# Side-chain changes in a minibinder against Tlet_0667

An exposed methionine, flanked by an isoleucine and an asparagine near the end of a helix, marks this site on the UPF0102 protein Tlet_0667 from Thermotogales.

Target sequence: MNWKEAEEKASRYLRHKGFKILARNYRTRFGEIDIIARYRGYLVFVEVKSGNSFFLPRTRVDLQKIRHIQLAANDYIMNTKDSFKGYRIDVIEVTEKGIEHFEDIQI

Starting minibinder, 77 residues: MSLIEKLKKLYKYLGKGTDDEDIILHLLDLYTIVSRAGYEGKSDEEIKKAVEKYKEKVKDNPEAVEVVDEFLEVIDQ

The binder's first helix faces target Met78, and the following loop meets target Arg29. Its second helix runs along the target helix from Arg67 to Ile77 and reaches the target loop around Lys85. Every structure here, and every gain, loss or tie, is a computed estimate rather than a measurement. Each step alters the current lead, initially the starting design.

## Step 1: R36Q

Binder Arg36, in the second helix, only grazes target Tyr42 and Lys85. The glutamine variant is a better predicted binder and becomes the current lead. Gln36 hydrogen-bonds to Tyr42 and pairs its backbone with that of Lys85, which may outweigh the loss of binder Asp19's salt bridge to target Arg29.

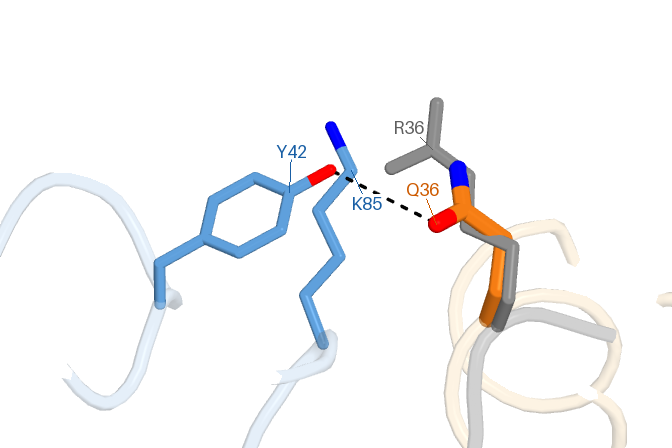
R36Q beside target Tyr42 and Lys85, with the old side chain gray, the new one orange and target residues blue. The close-ups each come from a single predicted structure, whose polar contacts are dashed; the text counts only contacts that most of the models share.

## Step 2: K8R + D19A

In the binder's first helix, Lys8 rests on target Met78 and hydrogen-bonds to the target Thr80 backbone; loop residue Asp19 now has no stable partner. The pair brings a large predicted loss. Arg8 keeps the lysine's contacts and Ala19 makes none, so the contacts leave the drop unexplained.

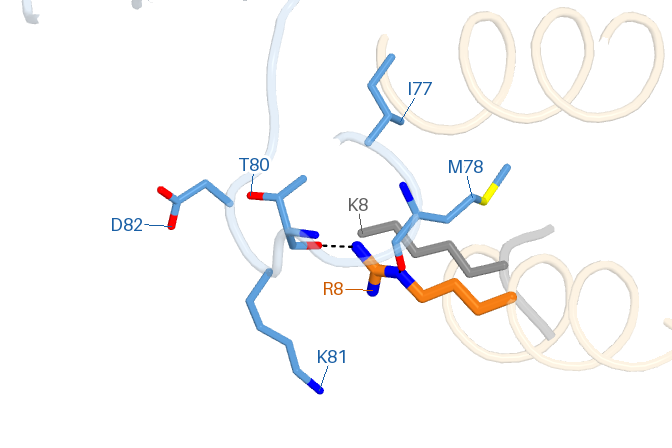
K8R near target Met78, Thr80 and Lys81.

## Step 3: L25Q

Binder Leu25 lies against target Arg67 and Leu71. With glutamine, the design is a far poorer predicted binder and cannot be placed reliably on the target. A polar amide is probably costly to bury against these hydrocarbon surfaces.

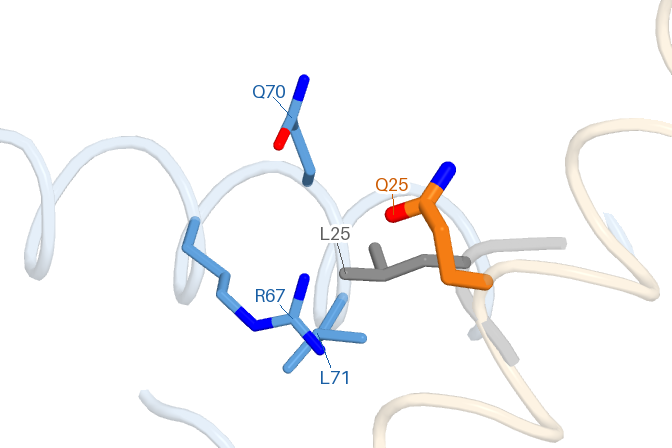
L25Q with target Arg67, Gln70 and Leu71.

## Step 4: S35E + Y39D

Late in the binder's second helix, Ser35 hydrogen-bonds to the backbone of target Lys85, and Tyr39 leans on the same lysine. Predicted binding is about level, and the current lead stays. Glu35 meets target Phe84 and Asp39 still touches Lys85. Elsewhere, binder Tyr11 gains contacts as Lys8 loses them, perhaps an even trade.

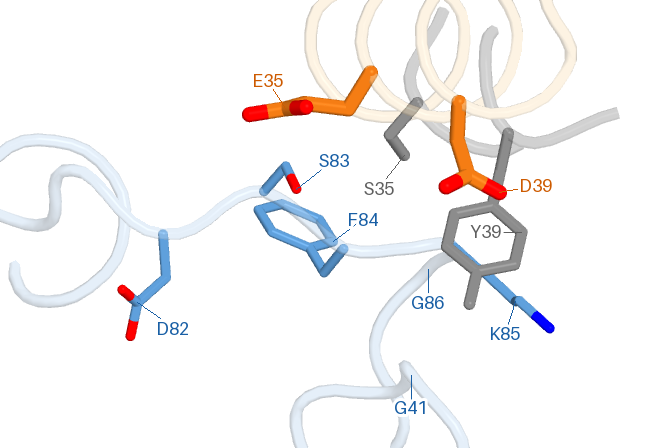
S35E + Y39D along target Ser83, Phe84 and Lys85.

## Step 5: L28M + Y39E

Binder Leu28 sits among target Gln70, Asn74 and Tyr87, while binder Tyr39 covers target Lys85. A large predicted loss follows. Met28 exchanges Gln70 for target Ala73, and Glu39 stays on Lys85. Since an acid at 39 is tolerated in step 4, methionine's fit is suspect, but neither change is isolated.

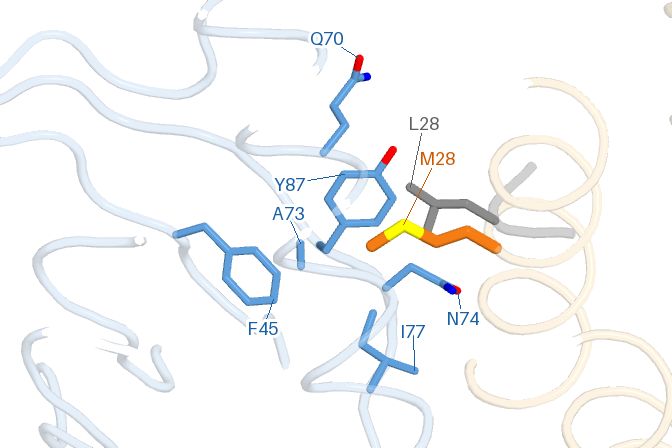
L28M among target Gln70, Ala73, Asn74 and Tyr87.

## Step 6: I24M

Early in the second helix, binder Ile24 touches target Phe30, Leu71 and Asn74. The variant is a poorer predicted binder. Met24 retains Phe30 and Leu71 and meets Asn74 through a backbone hydrogen bond. Its more flexible side chain may cost more to hold still on this hydrophobic patch.

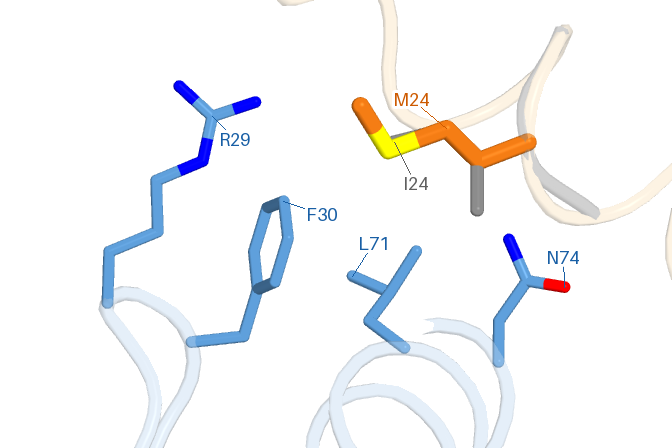
I24M against target Phe30, Leu71 and Asn74.

## Step 7: Y11M + D19Y

Binder Tyr11, in the first helix, rests on target Met78; binder Asp19 lacks a lasting contact. Together the changes give a predicted loss. Met11 still reaches Met78, and Tyr19 merely brushes target Arg29. Losing the broad aromatic face at 11 is a plausible cause, though either change could contribute.

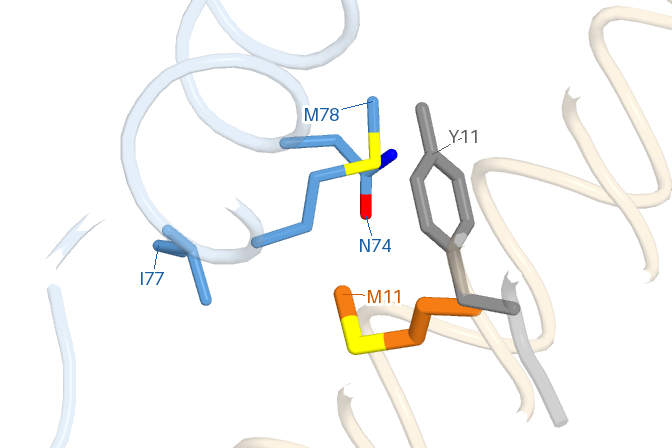
Y11M facing target Asn74, Ile77 and Met78.

## Step 8: G15A + I24L

Gly15, late in the binder's first helix, hardly reaches target Arg29, and binder Ile24 contacts target Phe30, Leu71 and Asn74. The result is a predicted gain, and both changes enter the current lead.

Ala15 touches target Met78, while Leu24 keeps the hydrophobic patch and hydrogen-bonds through its backbone to Asn74. Binder Tyr11 also gains hydrogen bonds to Asn74. Both new residues favor helices more than those they replace, which may steady the binding face, but the credit cannot be divided.

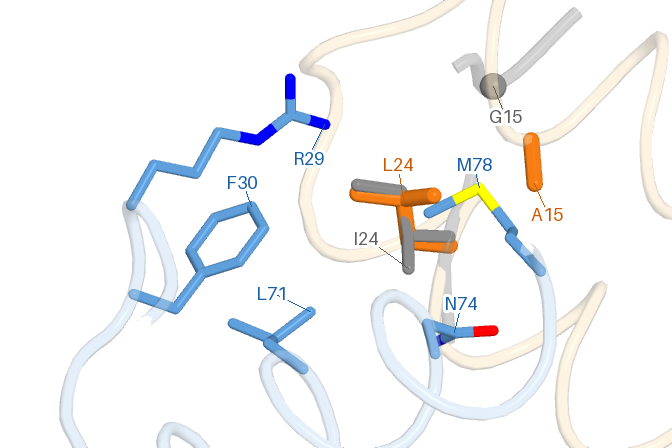
G15A + I24L with target Arg29, Phe30, Leu71, Asn74 and Met78.

## Step 9: L25F

Binder Leu25 now nestles among target Arg67, Gln70 and Leu71. Phenylalanine makes a much poorer predicted binder. The ring has the same neighbors, but binder Glu21 loses touch with target Phe30. Alongside L25Q, this suggests that the position needs leucine's shape as well as its hydrophobicity.

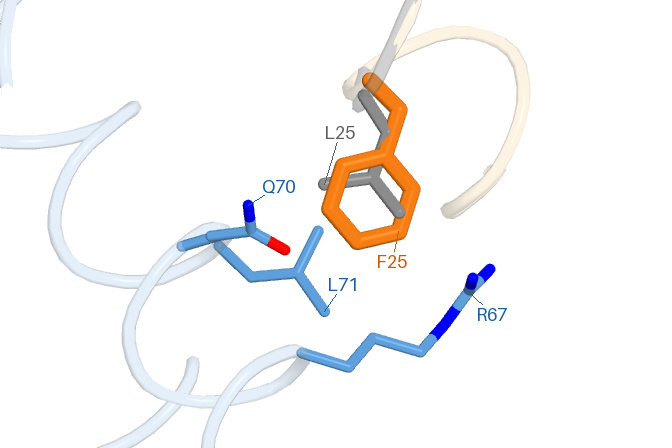
L25F among target Arg67, Gln70 and Leu71.

## Step 10: Y11A + Y39D

Binder Tyr11 hydrogen-bonds to target Asn74 and covers target Ile77 and Met78; binder Tyr39 lies on target Phe84 and Lys85. The predicted loss is large. Ala11 and Asp39 scarcely reach the target. Step 4's tolerance of Y39D points toward Tyr11, although that tie involves another background and partner change.

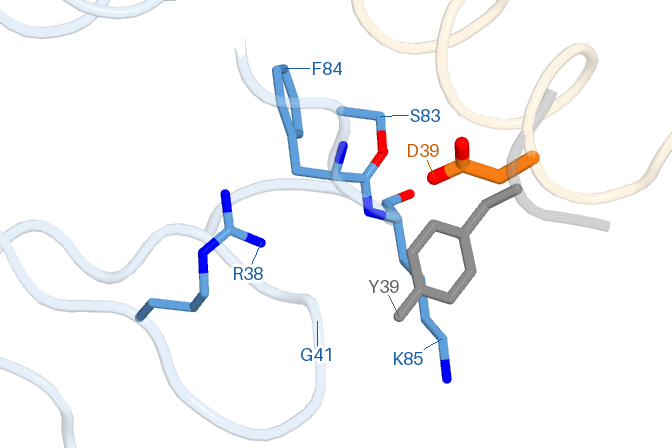
Y39D near target Ser83, Phe84 and Lys85.

## Step 11: Q36R

In the current lead, binder Gln36 only skims target Phe84 and Lys85. Restoring arginine yields a better predicted binder, which is carried forward. Arg36 lies against Lys85 and forms a backbone-to-backbone hydrogen bond with Phe84. Glutamine's bonds from step 1 are already gone, so the preference here probably depends on how the helix sits.

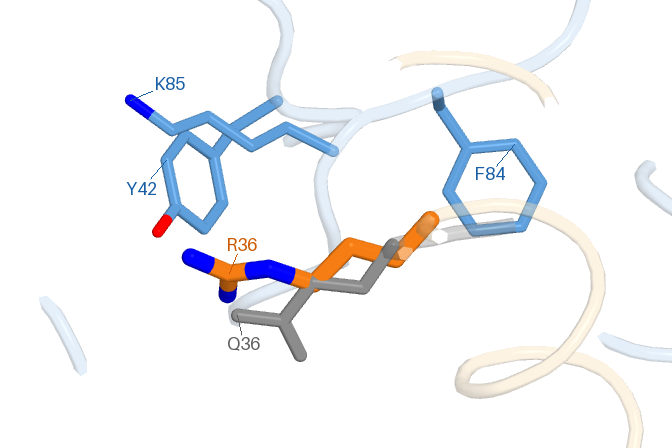
Q36R beside target Tyr42, Phe84 and Lys85.

## Step 12: S35W + R36W

Binder Ser35 and Arg36 both hydrogen-bond to the target Phe84 backbone, and they touch target Phe84 and Lys85 respectively. This variant is a far poorer predicted binder, with no dependable bound arrangement. The bulky indoles likely prevent the close approach that backbone bonds require.

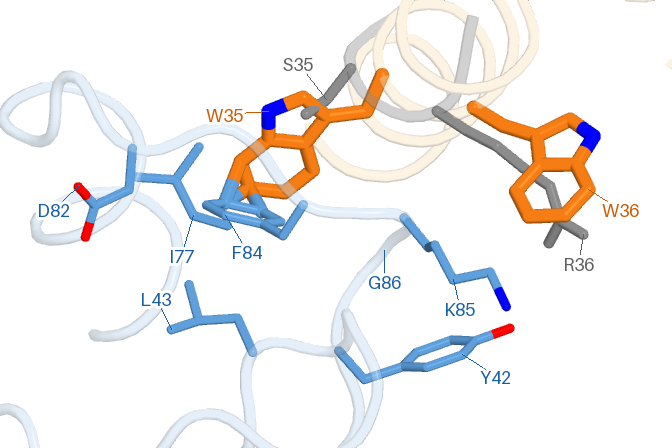
S35W + R36W near target Tyr42, Phe84 and Lys85.

## Step 13: K8R

Binder Lys8 donates a hydrogen bond to the target Thr80 backbone. Arginine leaves predicted binding essentially unchanged and is not kept. It gives up that bond and settles against target Lys81, suggesting that either long, basic side chain can serve here.

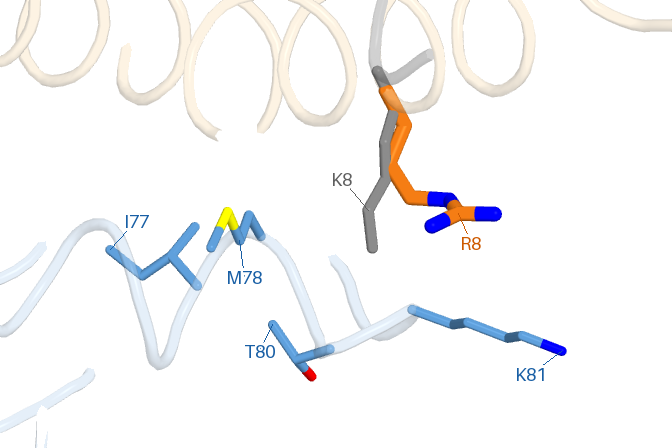
K8R alongside target Thr80 and Lys81.

## Step 14: T32I

Binder Thr32, in the second helix, makes only glancing contact with target Phe84, Gly86 and Tyr87. Isoleucine causes a large predicted loss. It presses on Gly86 and Tyr87, while binder Arg36 shifts its hydrogen bonding from Phe84 to target Lys85 and binder Lys8 releases target Thr80. The extra bulk may unseat the helix.

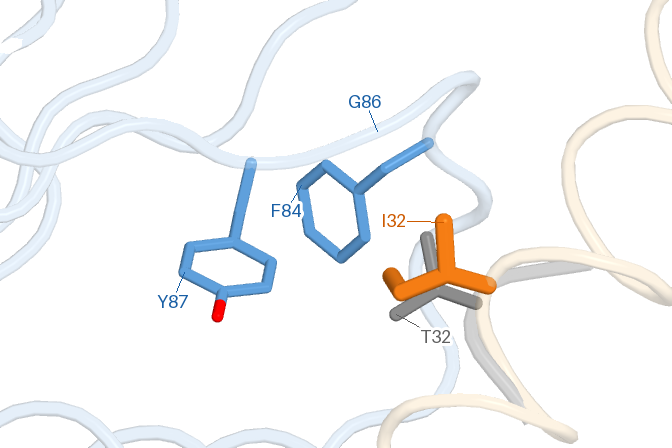
T32I facing target Phe84, Gly86 and Tyr87.

## Step 15: L27W

Binder Leu27 sits at the fringe of the interface, just within reach of target Asn74. The tryptophan version is a poorer predicted binder. Trp27 only grazes target Asn74 and Met78, while binder Tyr11 and Lys12 lose contacts, so the ring may crowd the first helix.

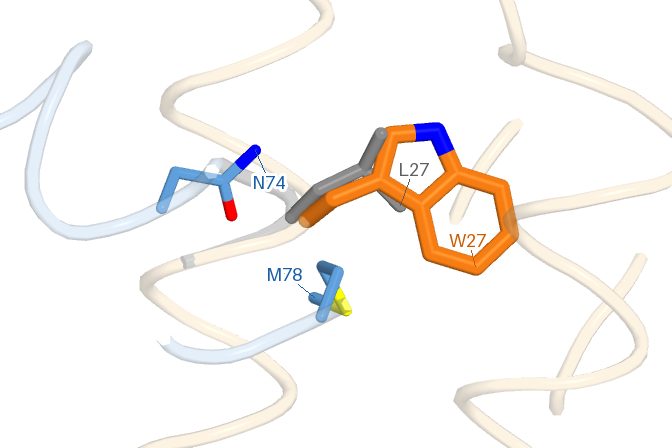
L27W near target Asn74 and Met78.

## Step 16: D22E

Near the start of the second helix, binder Asp22 forms a salt bridge with target Arg67. The change is a predicted tie, and aspartate stays. Glu22 makes the same bridge, so charge seems to matter more than length.

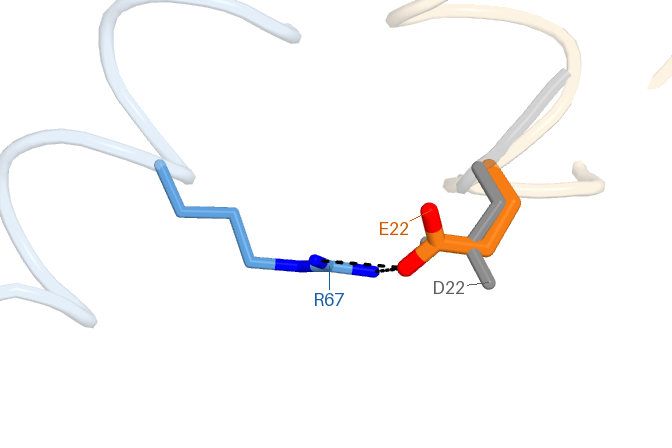
D22E opposite target Arg67.

## Step 17: Y13E + L24M

Binder Tyr13, in the first helix, has no regular target partner; binder Leu24 touches target Phe30 and Leu71 and bonds through its backbone to target Asn74. The pair produces a large predicted loss. Met24 keeps the packing without the bond, and binder Ala15 and Thr18 let go of target Arg29. Methionine's loss in step 6 makes it a likely contributor, and Glu13 may also unsettle the binder's fold.

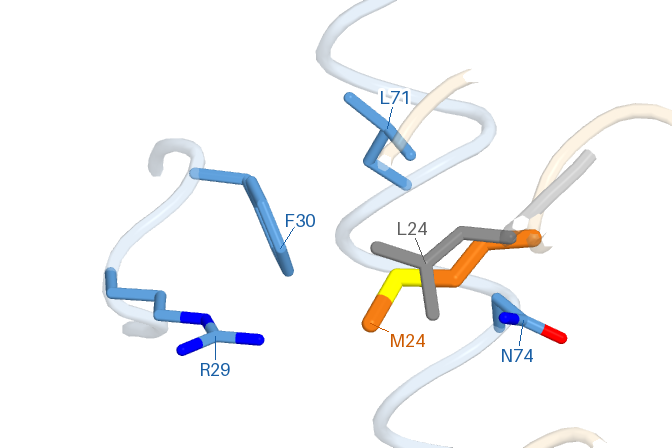
L24M with target Arg29, Phe30, Leu71 and Asn74.

## Step 18: Y11Q

Binder Tyr11 spans target Ile77 and Met78 and hydrogen-bonds to both the side chain and backbone of target Asn74. With glutamine, the design is a much poorer predicted binder. Gln11 preserves only the side-chain bond, implying that the ring's packing and reach supply much of tyrosine's value.

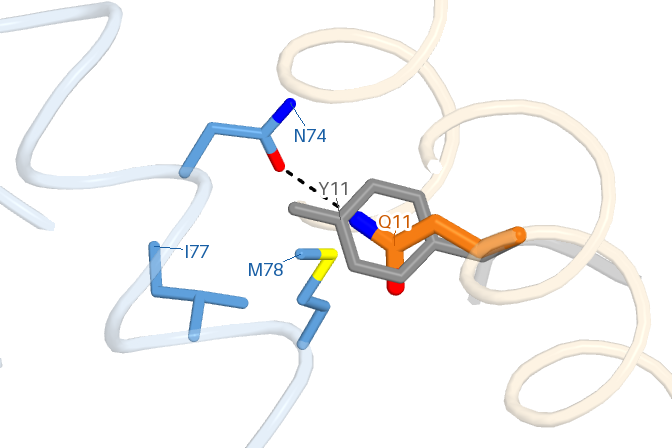
Y11Q beside target Asn74, Ile77 and Met78.

## Final design: G15A + I24L

The lead from step 11 ranks highest and is a far better predicted binder than the start, with a confidently modelled interface. Because position 36 returns to arginine, it differs from the start only by G15A + I24L.

Final sequence: MSLIEKLKKLYKYLAKGTDDEDILLHLLDLYTIVSRAGYEGKSDEEIKKAVEKYKEKVKDNPEAVEVVDEFLEVIDQ

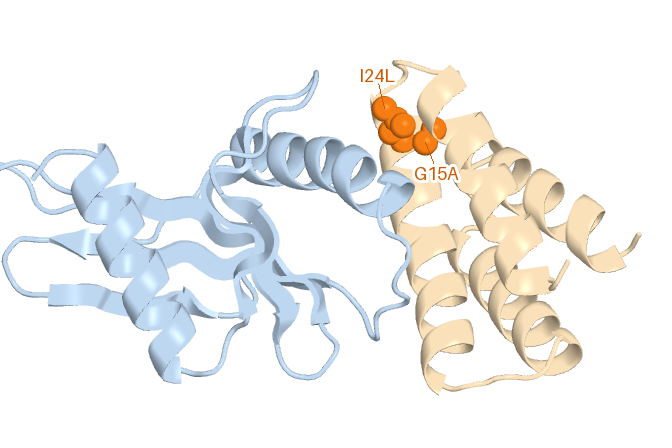
The final complex, with the target pale blue, the binder pale orange and the side chains changed by G15A + I24L as orange spheres.

## What this target wants from a binder

The predictions favor leucines at binder positions 24, 25 and 28, covering target Phe30, Gln70, Leu71 and Tyr87. They also favor tyrosine at 11, which combines hydrogen bonds to target Asn74 with packing over target Ile77 and Met78. Alanine at 15 is supported together with Leu24.

Around this center, binder acids at 19, 21 and 22 pair with target Arg29 and Arg67, and either acid suits 22. Lysine or arginine serves at 8. Along the target's Phe84 and Lys85 loop, the preferred design has small polar residues at 32 and 35, arginine at 36 and tyrosine at 39. The choice at 36 depends on context, and acids at 35 and 39 are tolerated together.

The predictions argue against methionine at 24, glutamine or phenylalanine at 25, and removing the ring at 11. They also disfavor added bulk at 27 or 32 and paired tryptophans at 35 and 36: a position that hardly meets the target does not necessarily have room for a larger side chain.